The target is an HTH cro/C1-type domain-containing protein from Clostridia, and the sequence here may be just one of its domains. The binding site spanned a loop and the start of the following helix, with a hydrophobic patch alongside.

Target sequence: MKNRIAEYRKKAGMSQDQLSKKIGISRPYLSDIERGIKIPGAIIVKKICNILKTNFEALFFTEDVHYSEHILLKTAGRER

The binder was a 121-residue nanobody, starting from: QVQLQESGGGLVQAGGSLRLSCAASGRTSSIYVVGWFRQAPGKEREFVAAIFWKGGPTNYADSVKGRFTISRDNAKNTVYLQMNSLKPEDTAVYYCAAMDDDTEYDTYDYWGQGTQVTVSS

Folding the sequences together gives this model.
């Protein structure tokens, strides 16, 4: 499951070890989640969002959009 | 209290296609993720694909990327696995499974009975 968890973690200045300890999971399990190998349960996703000060949509919905004029208009909020 | 029922398995020639269905019933509003797994004889059960029940990205095992597509029909409470360009190594029992919205780890709480897919060369 593709996601931006590693991106948000790095912006927060945290290692995988630090984040996994704050969540209460193993570092290898966090690594599998970040790489999209494993799909975290809803409770773990809520913890990640709280720690990284973000939400489910920001983590899971956006990074695979290719740049184009159409896509740029969507990201500018012109398609409400 | 979710029930899952697979259908659409069968015998198909290599290079062919099948579409599997997973019909969910019971407390379907509590479903968080639906996934497909498969188990070939003498092998461990392996992940194939998953989709968020209420919307979001999909996920695929590397062995099926570009060949298999998971999708959901909201009106029918049904998840599909479209399998294209089938290979003999895709031969397995395919299971549908669901995560509840209170699952902490990556544990699937509900499982279907499985449907056999056989790909002949």
């Amino acid at each position: 499951m593709k996601n931006r968890i590693a991106e948000y973690r790095k912006k927060a200045g945290m290692s995988q070890d630090q984040l996994s300890k704050k969540i209460g999971i193993s570092r290898p399990y966090l690594s599998d989640i970040e790489r999209g190998i494993k799909i975290p349960g809803a409770i773990i996703v809520k913890k990640i969002c709280n720690i990284l000060k973000t939400n489910f949509e920001a983590l899971f919905f956006t990074e695979d959009v290719h740049y184009s004029e159409h896509i740029l208009l969507k990201t500018a909020g012109r398609e409400r | 209290q979710v029930q899952l029922q697979e259908s659409g398995g069968g015998l198909v020639q290599a290079g062919g296609s099948l579409r599997l269905s997973c019909a969910a019933s019971g407390r379907t509003s509590s479903i968080y993720v639906v996934g497909w797994f498969r188990q070939a004889p003498g092998k461990e059960r392996e992940f194939v694909a998953a989709i968020f029940w209420k919307g979001g990205p999909t996920n695929y095992a590397d062995s099926v990327k570009g060949r298999f597509t998971i999708s959901r029909d909201n009106a029918k409470n049904t998840v599909y696995l479209q399998m294209n360009s089938l290979k003999p190594e895709d031969t397995a029992v395919y299971y549908c499974a669901a995560m509840d919205d209170d699952t902490e780890y990556d544990t699937y709480d509900y499982w279907g009975q499985g449907t056999q897919v056989t790909v002949s060369s």

Numbering runs sequentially along each chain and follows no antibody scheme. All structures and outcomes here were computed, and none was confirmed by experiment.

At the start, the nanobody's CDR1 lay against target I39 through A42, and CDR2 covered the patch around M1, F56, F60 and F61. CDR3 made backbone hydrogen bonds to G41, A42 and I43, and salt bridges to K38 and K47. Each candidate was made from, and compared with, the best design so far, the working design. Mutated positions always belong to the binder.

The first candidate changed D to T at position 102 and D to N at position 106, both in CDR3. D102 had only grazed target I43, while D106 packed on Y29, hydrogen-bonded to it through its backbone and formed a salt bridge with K38. With both mutations, predicted binding stayed about as before. The model could not place this candidate confidently, but the tie hinted that the charge at 106 was not indispensable.

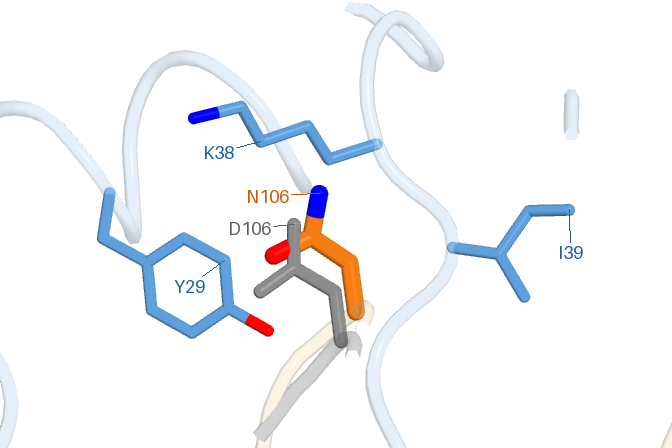
D to N at position 106 near target Y29, K38 and I39, with the old side chain gray, the new one orange and target residues blue. Here and below, any dashes link polar atoms that lie close in one sampled model; only those that persist from model to model count as bonds in the text.

Next came Y to D at position 32 in CDR1 and Y to L at position 105 in CDR3. Y32 had hydrogen-bonded to the target's P40 backbone and packed on G41 and A42. Y105 had rested on Y29 and I44, with a backbone bond to G41. The short version: likely worse binding. No reliable pose emerged, and losing either ring could have been responsible.

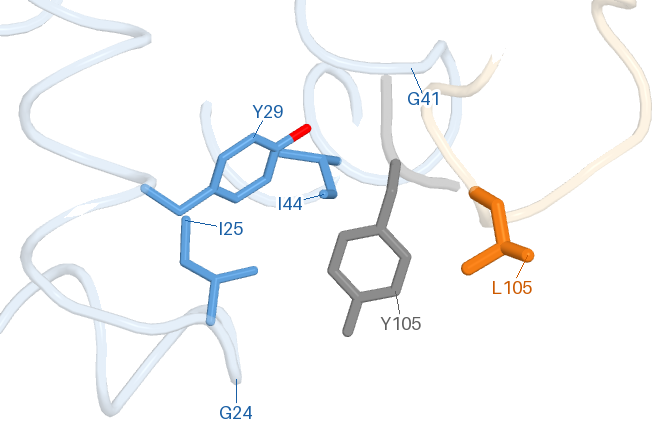
Y to L at position 105, overlaid on the earlier pose, with target I25, Y29 and I44.

Another candidate changed D to P at position 106, the partner of target Y29 and K38. Scoring it suggested poorer binding. The new contacts were uncertain, but proline lacks a backbone NH and stiffens a loop, which may have disturbed the bond to Y29.

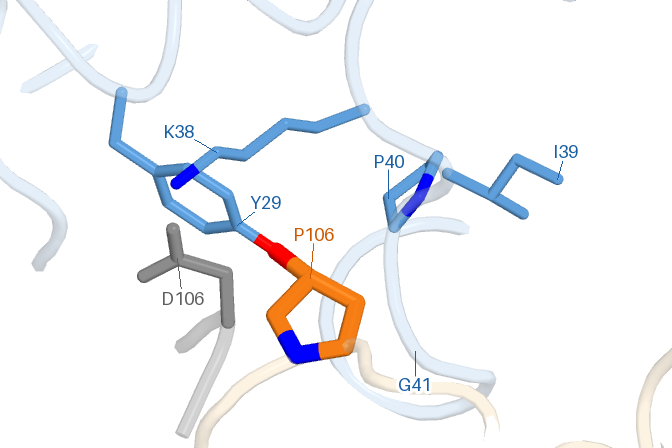
D to P at position 106, with target Y29, K38 and I39.

V to R at position 33 in CDR1 was paired with Y to F at position 105. V33 had packed on target I39, and Y105 on Y29 and I44. Owing to the pair, the modelled complex weakened, and its geometry was unclear. A long, charged arginine might have suited I39 poorly, though the missing tyrosine hydroxyl could also have mattered.

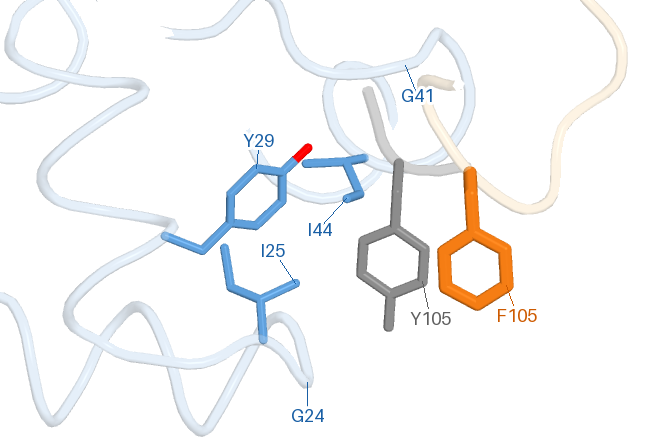
Y to F at position 105, overlaid on the earlier pose, with target I25, Y29 and I44.

P to L at position 57 in CDR2 came with D to N at position 106. P57 had lain on target M1, F60 and F61, and D106 on Y29 and K38. In short, binding was predicted to be worse, with no dependable pose to inspect. N106 had already appeared in a neutral pair, which cast suspicion on the leucine without proving it responsible.

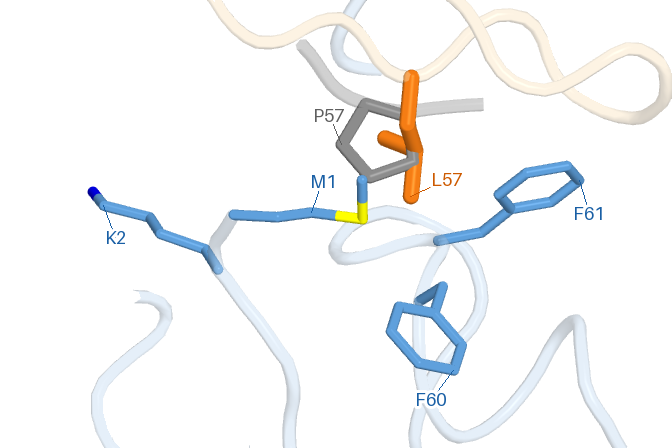
P to L at position 57, with target M1, F60 and F61.

The same proline, on the M1, F60 and F61 patch, was then changed alone: P to I at position 57. The prediction suggested essentially unchanged binding. Isoleucine's placement was uncertain, but the ring of proline seemed replaceable. The starting sequence remained the working design.

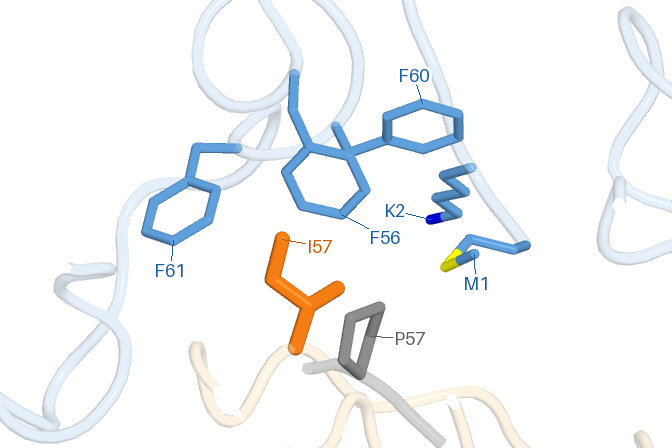
P to I at position 57, with target M1, F56, F60 and F61.

D to I at position 106 put a hydrocarbon side chain where aspartate had met target Y29 and K38. As a result, the computed complex weakened. No trustworthy pose was found, but with asparagine tolerated in one pairing, this spot may have preferred a small polar residue.

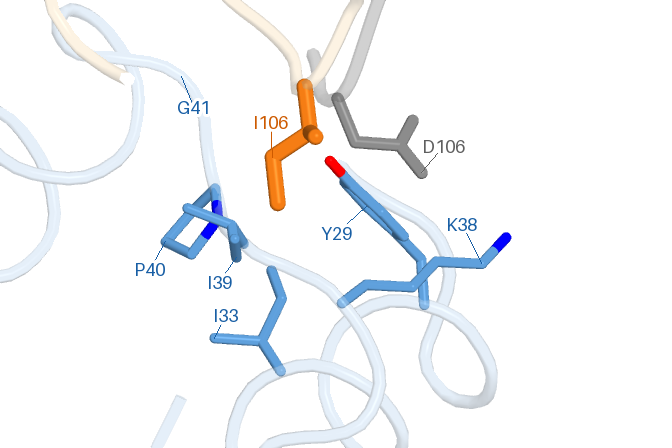
D to I at position 106, overlaid on the earlier pose, with target Y29, K38 and I39.

The following candidate combined Y to F at position 32 with E to N at position 104 in CDR3. Y32 had bonded to the target's P40 backbone. E104 had a backbone bond to G41, packing on I43 and I44, and a salt bridge to K47. The upshot was likely worse binding, without a settled pose. Phenylalanine cannot donate a side-chain hydrogen bond, and asparagine is shorter than glutamate and uncharged, so either mutation could have been at fault.

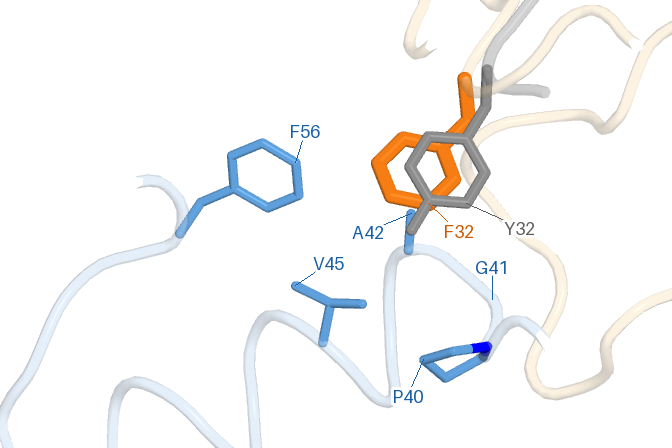
Y to F at position 32, with target P40, G41 and A42.

Y to W at position 32 enlarged the ring that sat on target P40, G41 and A42. Scoring this candidate suggested better binding, and it became the working design. W32 kept the hydrogen bond and packing while also reaching V45 and F56. Elsewhere, the binder's framework residue F47 met I39, and P57 left F61. Tryptophan probably helped by offering both a hydrogen bond donor and a broader hydrophobic face.

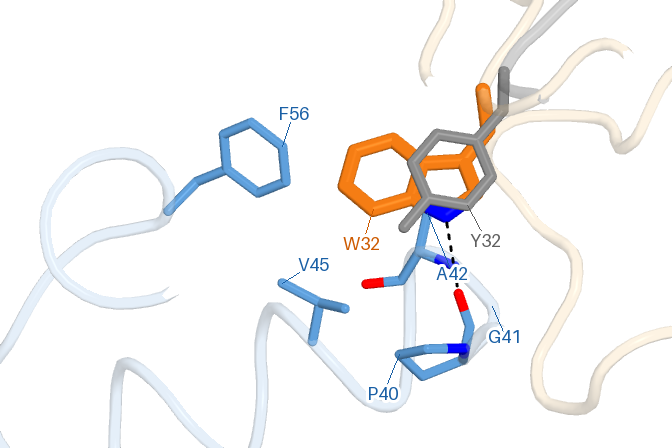
Y to W at position 32, with target P40, A42, V45 and F56.

G to W at position 55 in CDR2 arrived with D to S at position 102. G55 had only brushed target F56 and F61, as D102 had I43. Owing to these mutations, the predicted complex strengthened, and both were carried forward. W55 packed on F56, E57 and F61, while S102 still hardly met the target. Binder P57 shifted from M1 toward F56 and F61, and V33 lost contact with I39. Covering the target's aromatic rings was a plausible source of the gain, although the pairing left the credit uncertain.

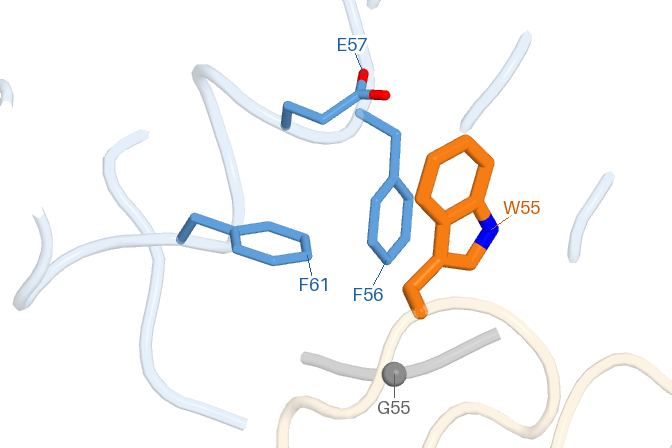
G to W at position 55, with target F56, E57 and F61.

Next was E to I at position 104, where glutamate packed on target I43 and I44 and paired with K47. The short version: likely no change, so glutamate stayed. I104 kept the packing and took over a backbone bond to G41 from Y105. The salt bridge was gone, so it may have contributed little, or been offset by hydrophobic contact.

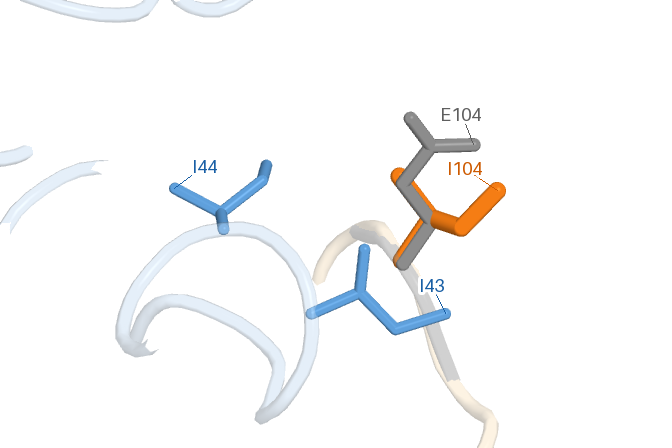
E to I at position 104, with the old binder overlaid on the new pose beside target I43 and I44.

F to L at position 52 replaced a CDR2 ring that touched target M1, I39, F56 and F60. The model pointed to poorer binding. L52 reached only M1 and F56, and binder F47 and M99 also lost I39, though P57 regained M1. The larger ring seemed to hold together a hydrophobic cluster around I39.

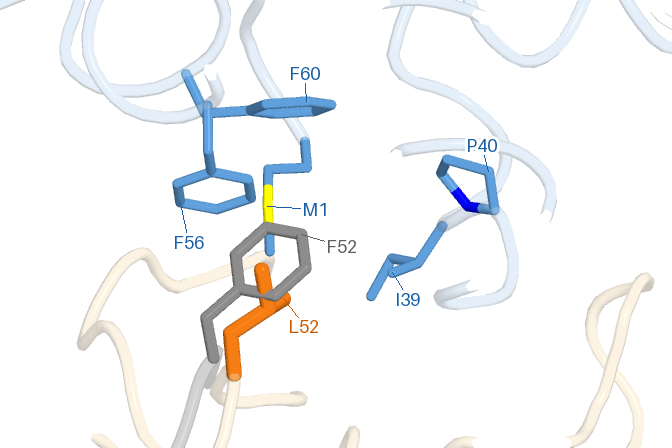
F to L at position 52, with target M1, I39, F56 and F60.

T to I at position 58 in CDR2 was combined with Y to H at position 105. T58 had scarcely touched target M1, while Y105 now packed on I25, Y29 and I44 and bonded to the G41 backbone. With this pair, the modelled complex weakened sharply. I58 remained peripheral, and H105 only skimmed G41. Losing tyrosine's packing and backbone bond was the likelier cause, though it was not tested separately.

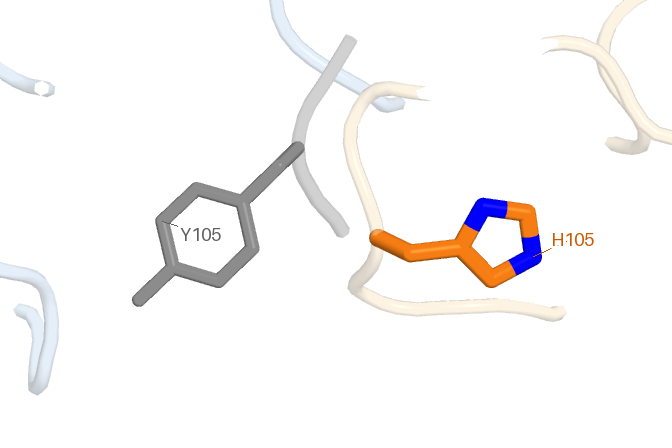
Y to H at position 105, with the old binder overlaid on the new pose and no target residue close enough to draw.

W to K at position 55 exchanged the ring on target F56, E57 and F61 for a positive charge. In brief, binding was expected to be worse. K55 kept F56 and formed a salt bridge with E57, but lost F61. That charge pair apparently could not replace broad aromatic packing, which supported a role for W55 in the earlier gain.

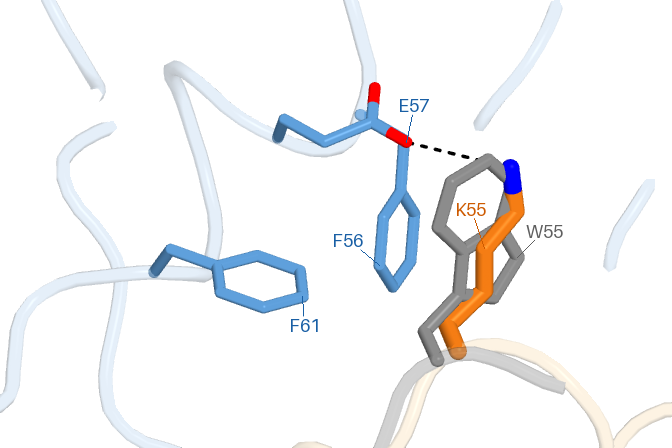
W to K at position 55, with target F56, E57 and F61.

F to L at position 52 returned alongside T to L at position 58. F52 had spanned target M1, I39, F56 and F60, with T58 at the fringe of M1. Scoring the pair suggested far poorer binding. L58 picked up M1 and I39, but L52 kept only F56, binder F47 lost I39, and P57 lost F56 and F61. The leucine at 58 seemed to deepen the disruption of CDR2 despite its own new contacts.

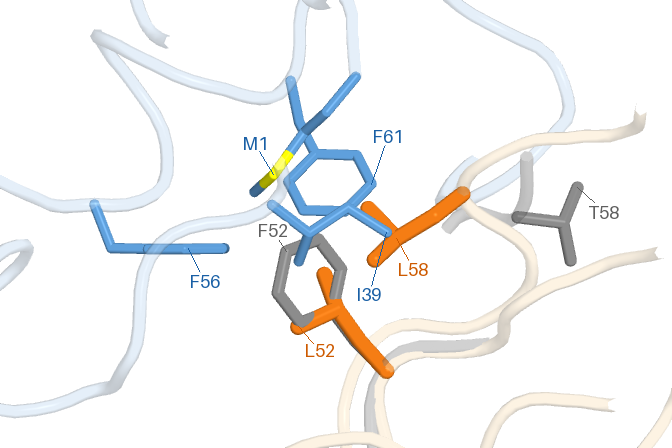
F to L at position 52 and T to L at position 58, with the old binder overlaid on the new pose beside target M1, I39, F56 and F61.

W to N at position 32 put a small amide in place of the ring that bonded to target P40 and covered G41, A42, V45 and F56. Owing to this mutation, the predicted complex weakened greatly. Its pose was unreliable, but asparagine can still donate a hydrogen bond, so the missing bulk probably mattered.

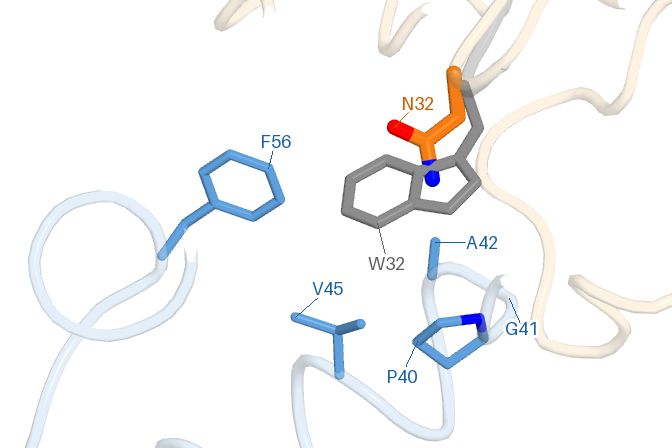
W to N at position 32, overlaid on the earlier pose, with target P40, V45 and F56.

P to V at position 57 was paired with D to S at position 109 in CDR3. P57 had packed on target F56, F60 and F61, while D109 had no steady contact. The short version: likely better binding, and this became the working design. V57 packed on F56, F61 and V65, and S109 stayed clear of the target. Binder W55 gained a hydrogen bond to E57 and T103 packed on G41, while F52 lost F60. Compact valine may have fitted the patch better than the longer side chains tried earlier, but those had different backgrounds, and an indirect effect of S109 remained possible.

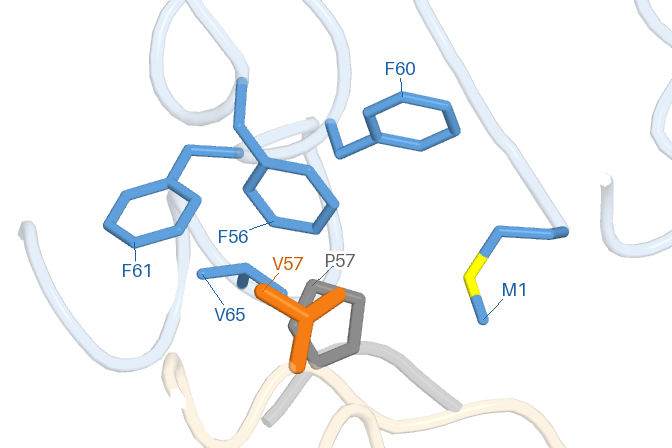
P to V at position 57, with target F56, F60, F61 and V65.

Another CDR3 candidate changed D to F at position 100 and D to Y at position 106. D100 had just grazed target A42, whereas D106 hydrogen-bonded to and packed on Y29 and paired with K38. The computation suggested far poorer binding. F100 found no steady partner, and Y106 packed on K38 and I39 but lost Y29 and the salt bridge. Binder Y105 lost I25 and its bond to G41, and T103 lost its G41 packing. One or both bulky rings probably displaced the loop.

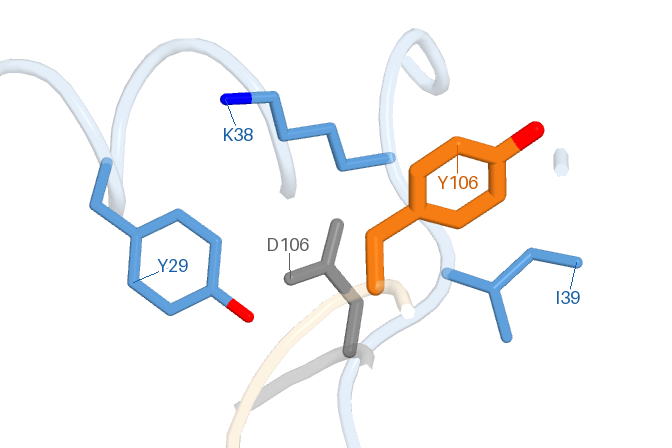
D to Y at position 106, with target Y29, K38 and I39.

The best design overall carried W32, W55, V57, S102 and S109. It had a confidently modelled interface and was predicted to bind far better than the start.

Final sequence: QVQLQESGGGLVQAGGSLRLSCAASGRTSSIWVVGWFRQAPGKEREFVAAIFWKWGVTNYADSVKGRFTISRDNAKNTVYLQMNSLKPEDTAVYYCAAMDDSTEYDTYSYWGQGTQVTVSS

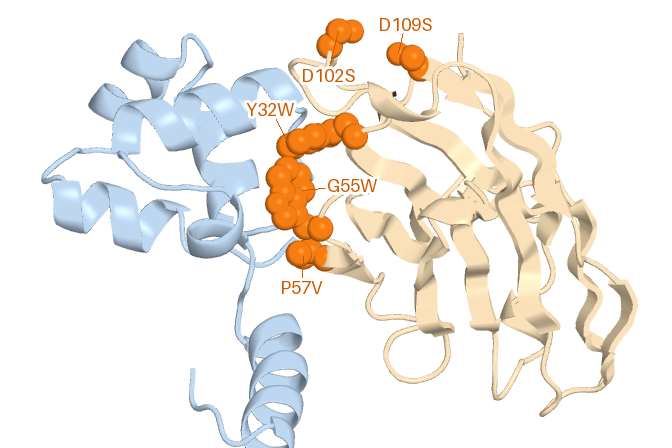
The final complex, with the target pale blue, the binder pale orange and side chains that differ from the start as orange spheres.

For this target, the predictions favored broad hydrophobic coverage supported by backbone hydrogen bonds. Binder position 32 did best with tryptophan, which bonded to target P40 while reaching V45 and F56. Position 52 favored phenylalanine against M1, I39 and F56, and position 55 favored tryptophan across F56, E57 and F61. Compact valine suited position 57, although it was only tested in a pair.

In CDR3, the predictions favored keeping the backbone of positions 103 to 105 against target G41 through I43. Tyrosine at 105 covered I25, Y29 and I44, and every candidate replacing it fared worse, though each carried a second mutation. Position 106 appeared to want a small polar residue beside Y29 and K38, while position 104 accepted glutamate or isoleucine. The changes to avoid were shrinking the rings at 32 or 52, trading the ring at 55 for a salt bridge, and putting proline or a bulky hydrophobic side chain at 106.